# Shaping an antibody Fv against an archaeal MoaD/ThiS family protein

The starting design is an antibody Fv that sits against a helical face, and the neighbouring loops, of an archaeal MoaD/ThiS family protein. All structures and binding changes here are computed, not measured in a lab.

Target: MKVRIEFYATLREKYGKSIEVECDSTLRGAFMAAAEKLGKDFLKEVFDERGNFRDDRIITVNGRNIKDEMIEKLSENARIAVFPPVAGG

Starting design: VH: QVQLQESGPGLVKPSETLSLTCTVSGFSVSSYSNHWVRQAPGKGLEWLGVIDRSGRTTYNTPFTSRLTISVDTSKNQFSLKLSSVTAADTAVYYCARESELVIDHWGQGTLVTVSS VL: EIVLTQSPDFQSVTPKEKVTITCRASQSVFIYLHWYQQKPDQSPKLLIKHAKILDSGIPSRFSGSGSGTDFTLTINSLEAEDAATYYCQQNYTDLYTFGQGTKLEIK

Co-folded model of the target and the binder:
């Protein structure tokens, strides 16, 4: 299926405004497909060192934060948004 | 259905060039990265190299002077040439496809014996 | 070059038991570690991708864990058909490498 991944703030400068990827119906699959285009280190923006989705930044699917909702399957043309961590000391 | 099939001579004389072809179906050879891996009898898997979607190749360090991987998009094939072979090159040779940064499909393998 | 060291090299196991195989990388490979099963006279088959994701069609008794340098493949309730050699493989760097393999036999 085709989905769109949008990058915000400093990630936009690093990766551009957005990319489209062909993937299976999972959020993980979408990010793996994105890493093929953006480079292998891209996955560090979305997965922590244990391979879980990072919880120190906002990741949304169709405007809904993945921390607040279980995302079982992506829909065709789903919009995924990735934000950098909040700056802090 | 994704399939890969190796073909080529099973016997190669020392000092000659080992030449194999992988014919793929169910996908376009130019749409994925495609690999060669070998396995000497009773031994483990040894990665040889890859040709990516843009036609760029990367070879495992011991093979950089002897190995050539190429693609023929019109036949939906990619190929391996290994020059100056010795008995140490006797192995089962596999072709394989990479998708989403993981090798996900393998051919059945073909045994190549290097012998006088 | 990233060296992958598997443990054990060989294990004789009883059906229904839990089996654990480890893979240690000489430097971090993040989550770019995959597991393959190879039965006698067959080509390798992808089991686990990106450390912990089961490939499609793989039985749920298989699981993967770890990241960085220390990875584990687990088979819960081993079945006779699981007798095979298991390999870990990394592709974090451009020079792909395999572990030396772990052979499982049924008692």
């Amino acid at each position: 299926m085709k989905v769109r991944i949008e990058f915000y703030a400093t990630l936009r400068e690093k990766y551009g405004k957005s990319i489209e990827v062909e993937c299976d119906s999972t959020l993980r699959g979408a990010f793996m497909a994105a890493a093929e285009k953006l480079g292998k280190d891209f996955l560090k923006e979305v997965f922590d060192e244990r391979g879980n989705f990072r919880d120190d930044r906002i990741i949304t699917v169709n405007g809904r934060n993945i921390k607040d909702e279980m995302i079982e399957k992506l829909s065709e043309n789903a919009r995924i948004a990735v934000f950098p961590p909040v700056a802090g000391g | 259905q994704v399939q890969l099939q190796e073909s080529g001579p099973g016997l190669v004389k020392p000092s000659e060039t080992l030449s194999l072809t992988c014919t793929v179906s169910g996908f376009s050879v130019s749409s994925y990265s495609n690999h060669w891996v070998r396995q000497a009898p009773g031994k483990g898997l040894e990665w040889l190299g890859v040709i990516d979607r843009s036609g760029r190749t990367t070879y495992n360090t011991p093979f950089t002077s002897r190995l050539t991987i190429s693609v023929d998009t019109s036949k939906n094939q990619f190929s391996l040439k290994l020059s100056s072979v010795t008995a140490a090159d006797t192995a089962v040779y596999y072709c394989a496809r990479e998708s989403e940064l993981v090798i996900d499909h393998w051919g059945q393998g073909t045994l190549v014996t290097v012998s006088s | 070059e990233i060296v992958l060291t598997q443990s054990p090299d060989f294990q004789s196991v009883t059906p229904k038991e839990k089996v654990t195989i480890t893979c240690r990388a000489s430097q971090s490979v993040f989550i770019y570690l995959h597991w393959y099963q190879q039965k006698p006279d067959q080509s390798p088959k992808l089991l686990i991708k990106h450390a912990k994701i089961l490939d499609s069609g793989i039985p749920s008794r298989f699981s993967g864990s770890g990241s960085g340098t220390d990875f584990t493949l687990t088979i819960n309730s081993l079945e006779a058909e699981d007798a095979a050699t298991y390999y870990c493989q990394q592709n974090y760097t451009d020079l792909y490498t395999f572990g030396q393999g772990t052979k499982l036999e049924i008692k």

Numbering runs sequentially along each chain. Binder residues are marked VH or VL; unmarked residues are the target's.

VL F30, VL I31 and VL Y32 cover a nonpolar patch around L43 and F47. VL Y92 hydrogen-bonds to D41 and K44, while VH E100 and VH L101 meet E36. Each trial is compared with the baseline, the best design so far.

## Trial 1: VL I to L at position 31, VL I to W at position 53

VL I31 rests on L43 and F47, and VL I53 on R28. Would these mutations hurt the binder's grip?

Prediction: No, they would improve it, and both enter the baseline. VL L31 touches F47 and G51, while VL W53 spans R28, M32 and F47. The broad ring may bury more surface, though neither mutation is tested alone.

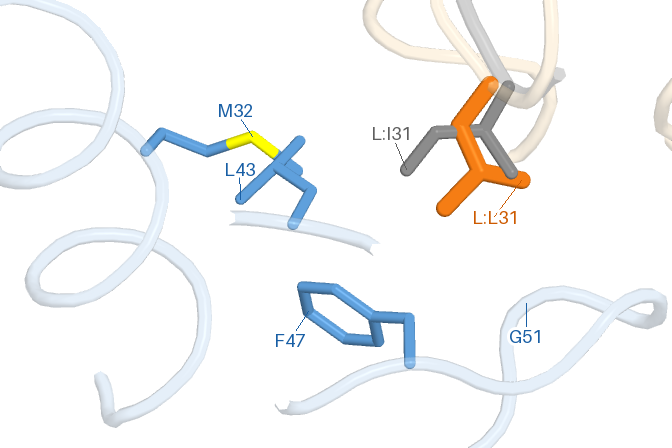
VL I to L at position 31, old side chain gray and new orange, with target M32, L43, F47 and G51 in blue. Dashes in these pictures mark polar contacts in a single prediction; the discussion ignores those that don't recur across predictions.

## Trial 2: VH E to Q at position 100, VL L to P at position 31, VL Y to L at position 32

The VH E100 backbone hydrogen-bonds to E36. VL L31 touches F47 and G51; VL Y32 lies against K40 and L43, hydrogen-bonding to the K40 backbone. Is this variant a stronger binder?

Prediction: No, it binds about as well, so the baseline stays. VH Q100 adds hydrogen bonds to D24, VL P31 shifts to L43, and VL L32 keeps the packing without the hydrogen bond. Gains and losses may cancel.

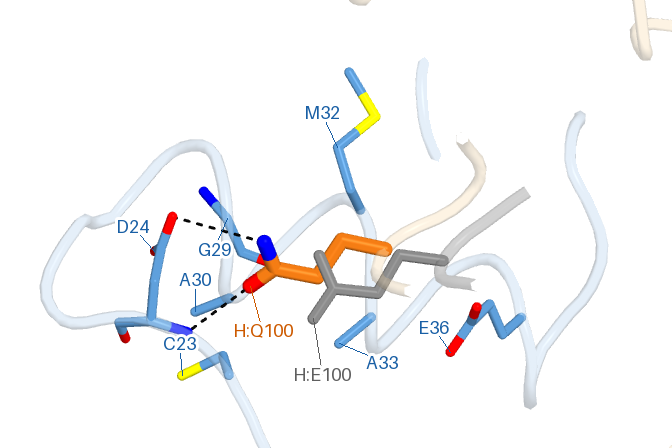
VH E to Q at position 100, with C23, D24, G29 and E36.

## Trial 3: VL L to Q at position 31, VL W to E at position 53

Both old side chains touch F47. Which way does binding move?

Prediction: Sharply downward. No reliable pose emerges, so contacts cannot explain the result, but polar groups plausibly suit the F47 patch poorly.

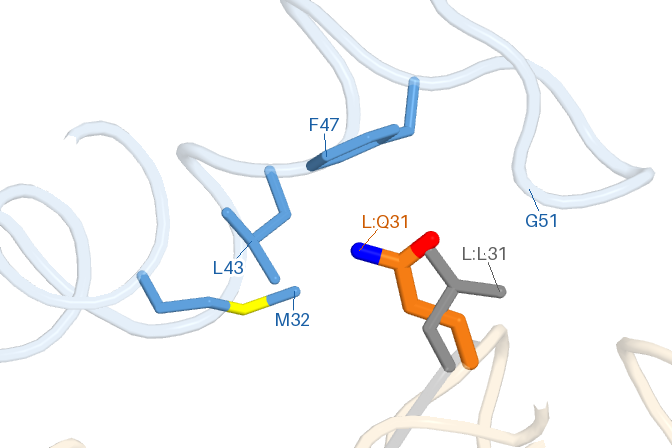
VL L to Q at position 31, overlaid on the baseline pose near L43 and F47.

## Trial 4: VL K to I at position 52, VL Y to R at position 92

VL K52 hydrogen-bonds to the G51 backbone, and VL Y92 to D41 and K44. Tighter, looser or the same?

Prediction: Much looser. VL I52 touches G51 without the hydrogen bond. VL R92 forms a salt bridge with D41 but sits near K44, which probably repels it.

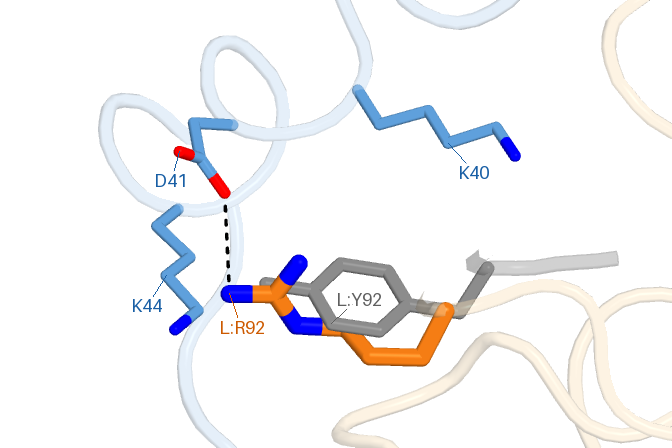
VL Y to R at position 92, with K40, D41 and K44.

## Trial 5: VL N to D at position 91, VL Y to E at position 92

The VL N91 backbone hydrogen-bonds to K40, and VL Y92 bridges D41 and K44. Would two acids hurt the grip?

Prediction: Yes, they would greatly weaken it. VL D91 keeps the backbone bond, but VL E92 only grazes K40 and K44. Opposite charge apparently cannot replace tyrosine's reach and hydrogen bonds.

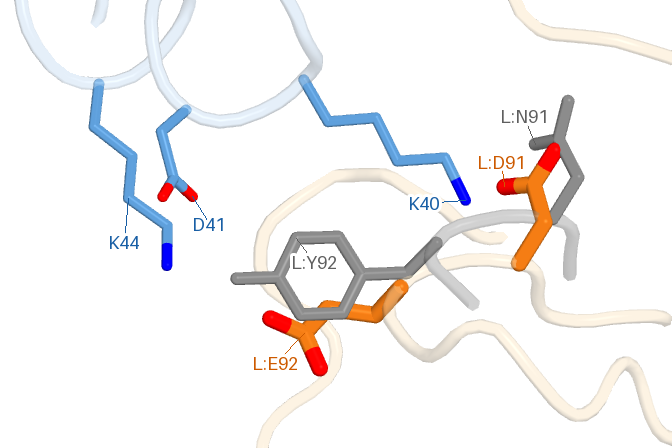
VL N to D at position 91 and VL Y to E at position 92, with K40, D41 and K44.

## Trial 6: VL F to R at position 30, VL Y to I at position 32

VL F30 covers L43, K44 and F47; VL Y32 meets K40 and L43. Is this a stronger binder?

Prediction: No, a weaker one. VL R30 hydrogen-bonds to the F47 and D48 backbone but approaches positive R54, and VL I32 trades K40 for M32. Lost aromatic packing and repulsion may outweigh the new bonds.

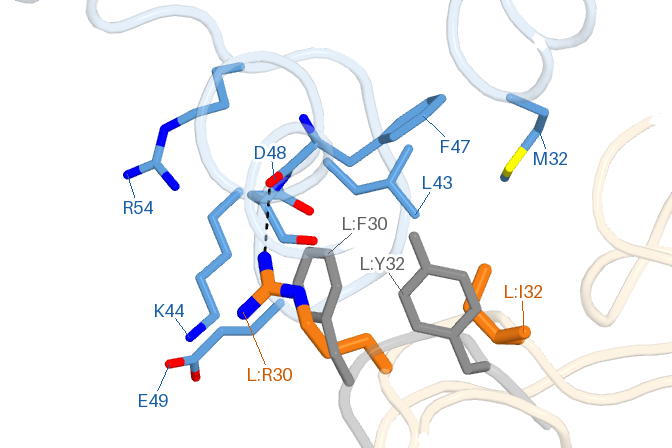
VL F to R at position 30 and VL Y to I at position 32, with L43, F47, D48 and R54.

## Trial 7: VL F to N at position 30, VL Y to H at position 92

Both old rings contact K44. In which direction does binding change?

Prediction: Steeply downward, with no dependable pose to inspect. The smaller, more polar replacements may leave this face poorly covered.

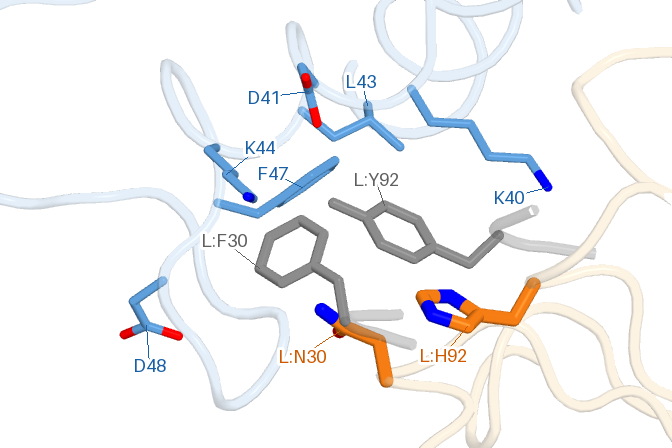
VL F to N at position 30 and VL Y to H at position 92, with D41, K44 and F47.

## Trial 8: VH R to Q at position 53, VH E to D at position 100, VL Y to W at position 32

VH R53 grazes E36, the VH E100 backbone bonds to it, and VL Y32 bonds to the K40 backbone. Tighter, looser or the same?

Prediction: Much looser. VH Q53 makes no lasting contact, VH D100 puts negative charge near E36, and VL W32 presses against A35, K40 and L43. Both hydrogen bonds disappear, and repulsion or bulk may add to the cost.

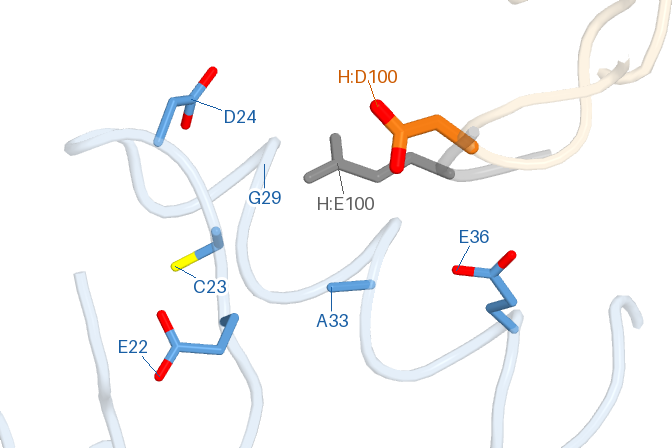
VH E to D at position 100, with D24 and E36.

## Trial 9: VL W to L at position 53, VL Y to T at position 92

VL W53 spans R28, M32 and F47; VL Y92 links D41 and K44. Would smaller residues hurt the grip?

Prediction: Yes, severely. The pose is too uncertain to show why, though threonine is probably too short to replace tyrosine.

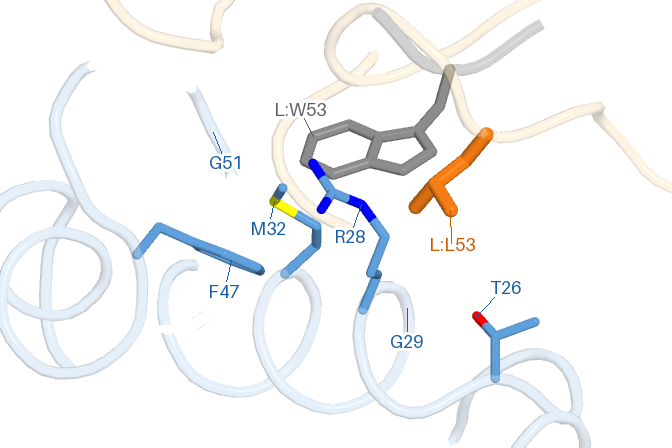
VL W to L at position 53, with R28, M32 and F47.

## Trial 10: VH S to A at position 99, VL A to L at position 51

VH S99 brushes E36, and VL A51 has no consistent contact. Is this variant a stronger binder?

Prediction: Yes, stronger, and both mutations carry forward. VH A99 still only brushes E36, while VL L51 reaches R50, plausibly adding useful packing. Elsewhere, VH R53 gains a salt bridge with E36.

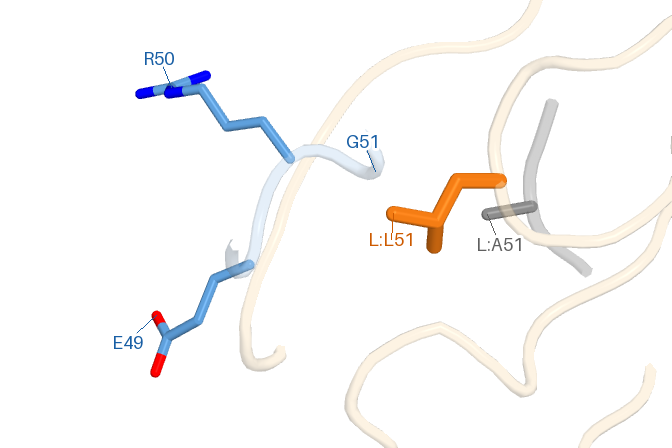
VL A to L at position 51, with E49, R50 and G51.

## Trial 11: VL F to I at position 30, VL L to A at position 51

VL F30 contacts L43, K44, F47 and E49; VL L51 leans on R50. Which way does binding move?

Prediction: Far downward. VL I30 retains only K44, and VL A51 loses R50. Being nonpolar seems insufficient without the size to reach the target.

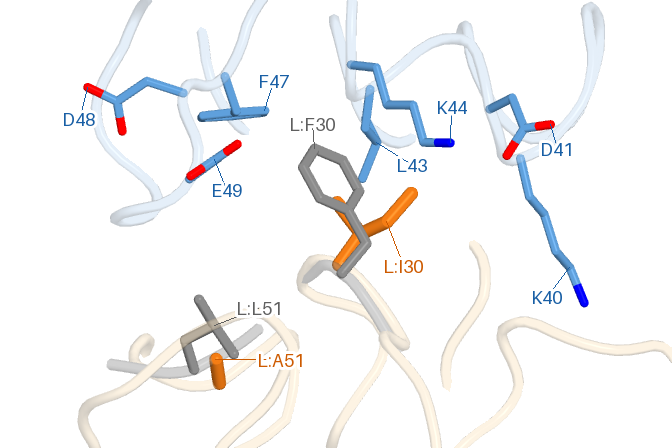
VL F to I at position 30 and VL L to A at position 51, with L43, K44 and F47.

## Trial 12: VL L to I at position 31, VL Y to L at position 32, VL L to I at position 51

VL L31 touches L43 and F47, VL Y32 meets K40 and L43, and VL L51 contacts R50. Tighter, looser or the same?

Prediction: Tighter, and all three join the baseline. VL I31, the starting residue restored, touches F47 and E49. VL L32 and VL I51 keep their partners, although tyrosine's hydrogen bond is gone. VH L101 gains a backbone bond to E36, suggesting a better overall fit.

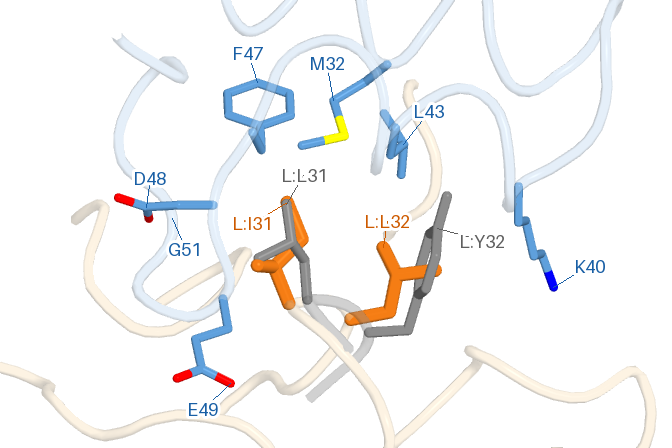
VL L to I at position 31 and VL Y to L at position 32, with K40, L43, F47 and E49.

## Trial 13: VH E to F at position 100, VL W to E at position 53

VH E100 now contacts C23, D24, G29 and E36; VL W53 rests only on R28. Would these mutations hurt the grip?

Prediction: No, binding should hold steady, and the baseline stays. VH F100 keeps the backbone bond to E36. VL E53 forms a salt bridge with R28, perhaps offsetting the lost ring.

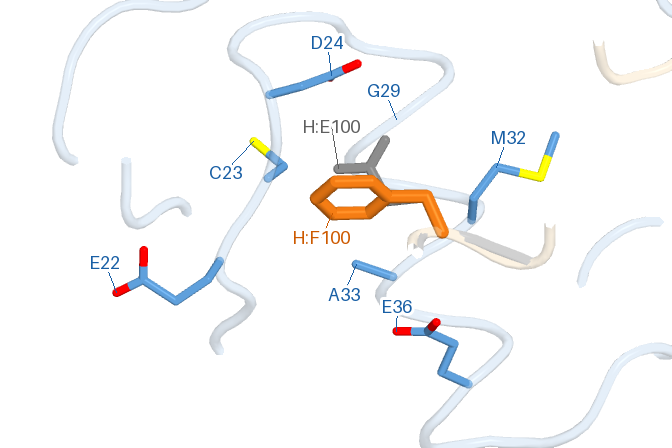
VH E to F at position 100, with C23, D24, A33 and E36.

## Trial 14: VH L to F at position 101, VL W to D at position 53

VH L101 sits against M32, E36 and K40, and VL W53 against R28. Is this a stronger binder?

Prediction: No, a weaker one. VL D53 pairs with R28. VH F101 reaches A35 and L43 but loses M32 and the backbone bond to E36, so its ring may displace the loop.

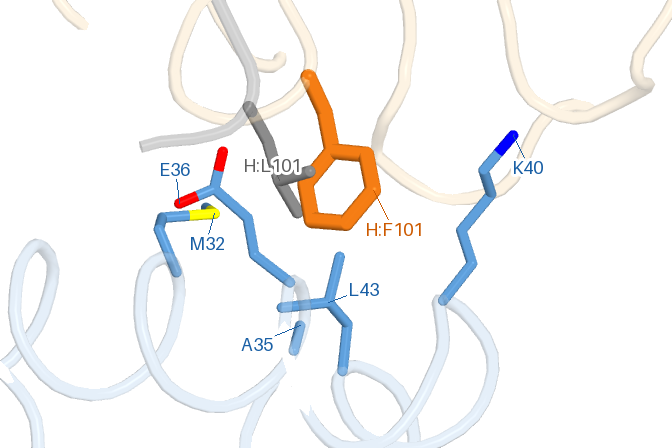
VH L to F at position 101, with M32, E36, K40 and L43.

## Trial 15: VH L to K at position 101, VL I to R at position 31

VH L101 touches M32, E36 and K40; VL I31 touches F47 and E49. Where does binding go?

Prediction: Sharply downward. No trustworthy pose remains to explain it, but burying charges against nonpolar surface is probably costly.

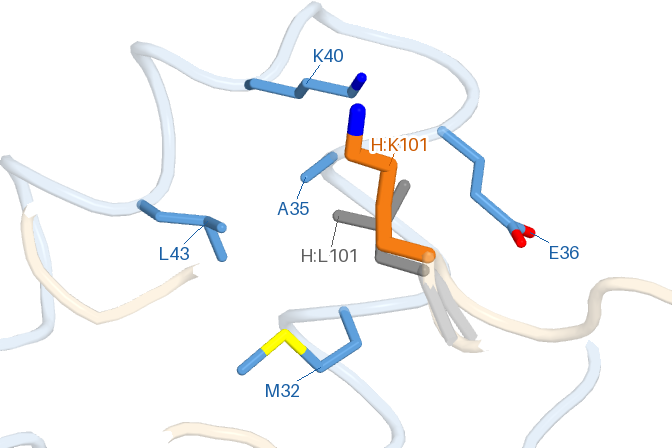
VH L to K at position 101, overlaid on the baseline pose near M32, E36 and K40.

## Trial 16: VH R to Q at position 53, VL T to A at position 93

VH R53 forms a salt bridge with E36, and VL T93 skims K40. Tighter, looser or the same?

Prediction: About the same, and neither is kept. VH Q53 and VL A93 only graze those partners, suggesting the salt bridge contributes little.

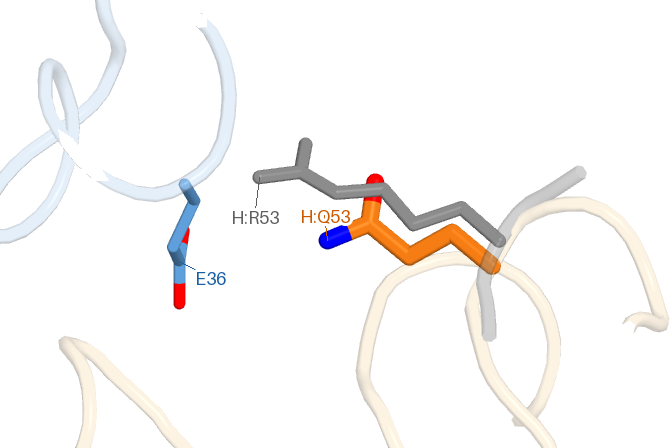
VH R to Q at position 53, with E36.

## Trial 17: VH E to Y at position 100, VL L to F at position 32

VH E100 hydrogen-bonds to E36 and the D24 backbone; VL L32 lies against K40 and L43. Would two rings hurt the grip?

Prediction: No, binding should hold steady, leaving the baseline unchanged. VH Y100 keeps both bonds and VL F32 keeps both partners, which may explain the tolerance.

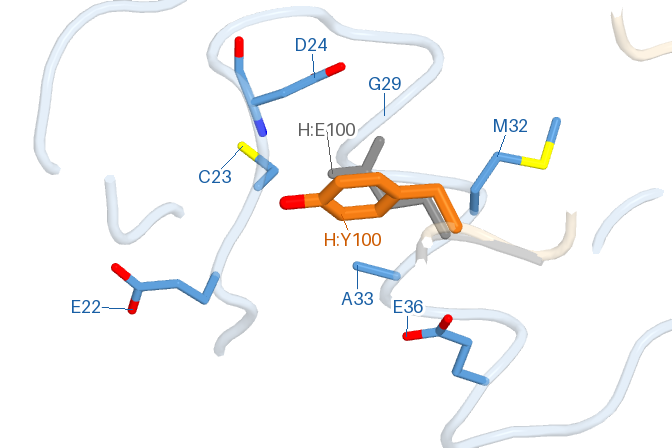
VH E to Y at position 100, with C23, D24, M32 and E36.

## What the target wants

The best design comes from trial 12 and is predicted to bind far better than the start. It carries VH A99, VL L32, VL I51 and VL W53.

Final design: VH: QVQLQESGPGLVKPSETLSLTCTVSGFSVSSYSNHWVRQAPGKGLEWLGVIDRSGRTTYNTPFTSRLTISVDTSKNQFSLKLSSVTAADTAVYYCAREAELVIDHWGQGTLVTVSS VL: EIVLTQSPDFQSVTPKEKVTITCRASQSVFILLHWYQQKPDQSPKLLIKHIKWLDSGIPSRFSGSGSGTDFTLTINSLEAEDAATYYCQQNYTDLYTFGQGTKLEIK

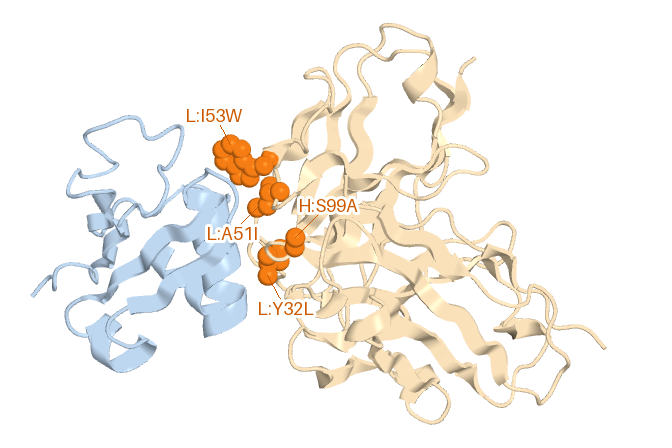
The final complex, target pale blue and binder pale orange, with side chains that differ from the start as orange spheres.

Because mutations come in groups, individual preferences are inferences. The predictions favor nonpolar cover around M32, L43 and F47: phenylalanine at VL 30, isoleucine or leucine at VL 31, leucine or phenylalanine at VL 32, and leucine at VH 101. They also favor tyrosine at VL 92, whose neutral hydroxyl suits both D41 and K44, and a branched nonpolar residue at VL 51 against R50.

VH 53 and VH 100 appear more forgiving, and VL 53 in the final setting accepts tryptophan or glutamate beside R28. The predictions disfavor replacing VL F30 or VL Y92, enlarging VH L101, or putting polar or charged side chains on the nonpolar patch.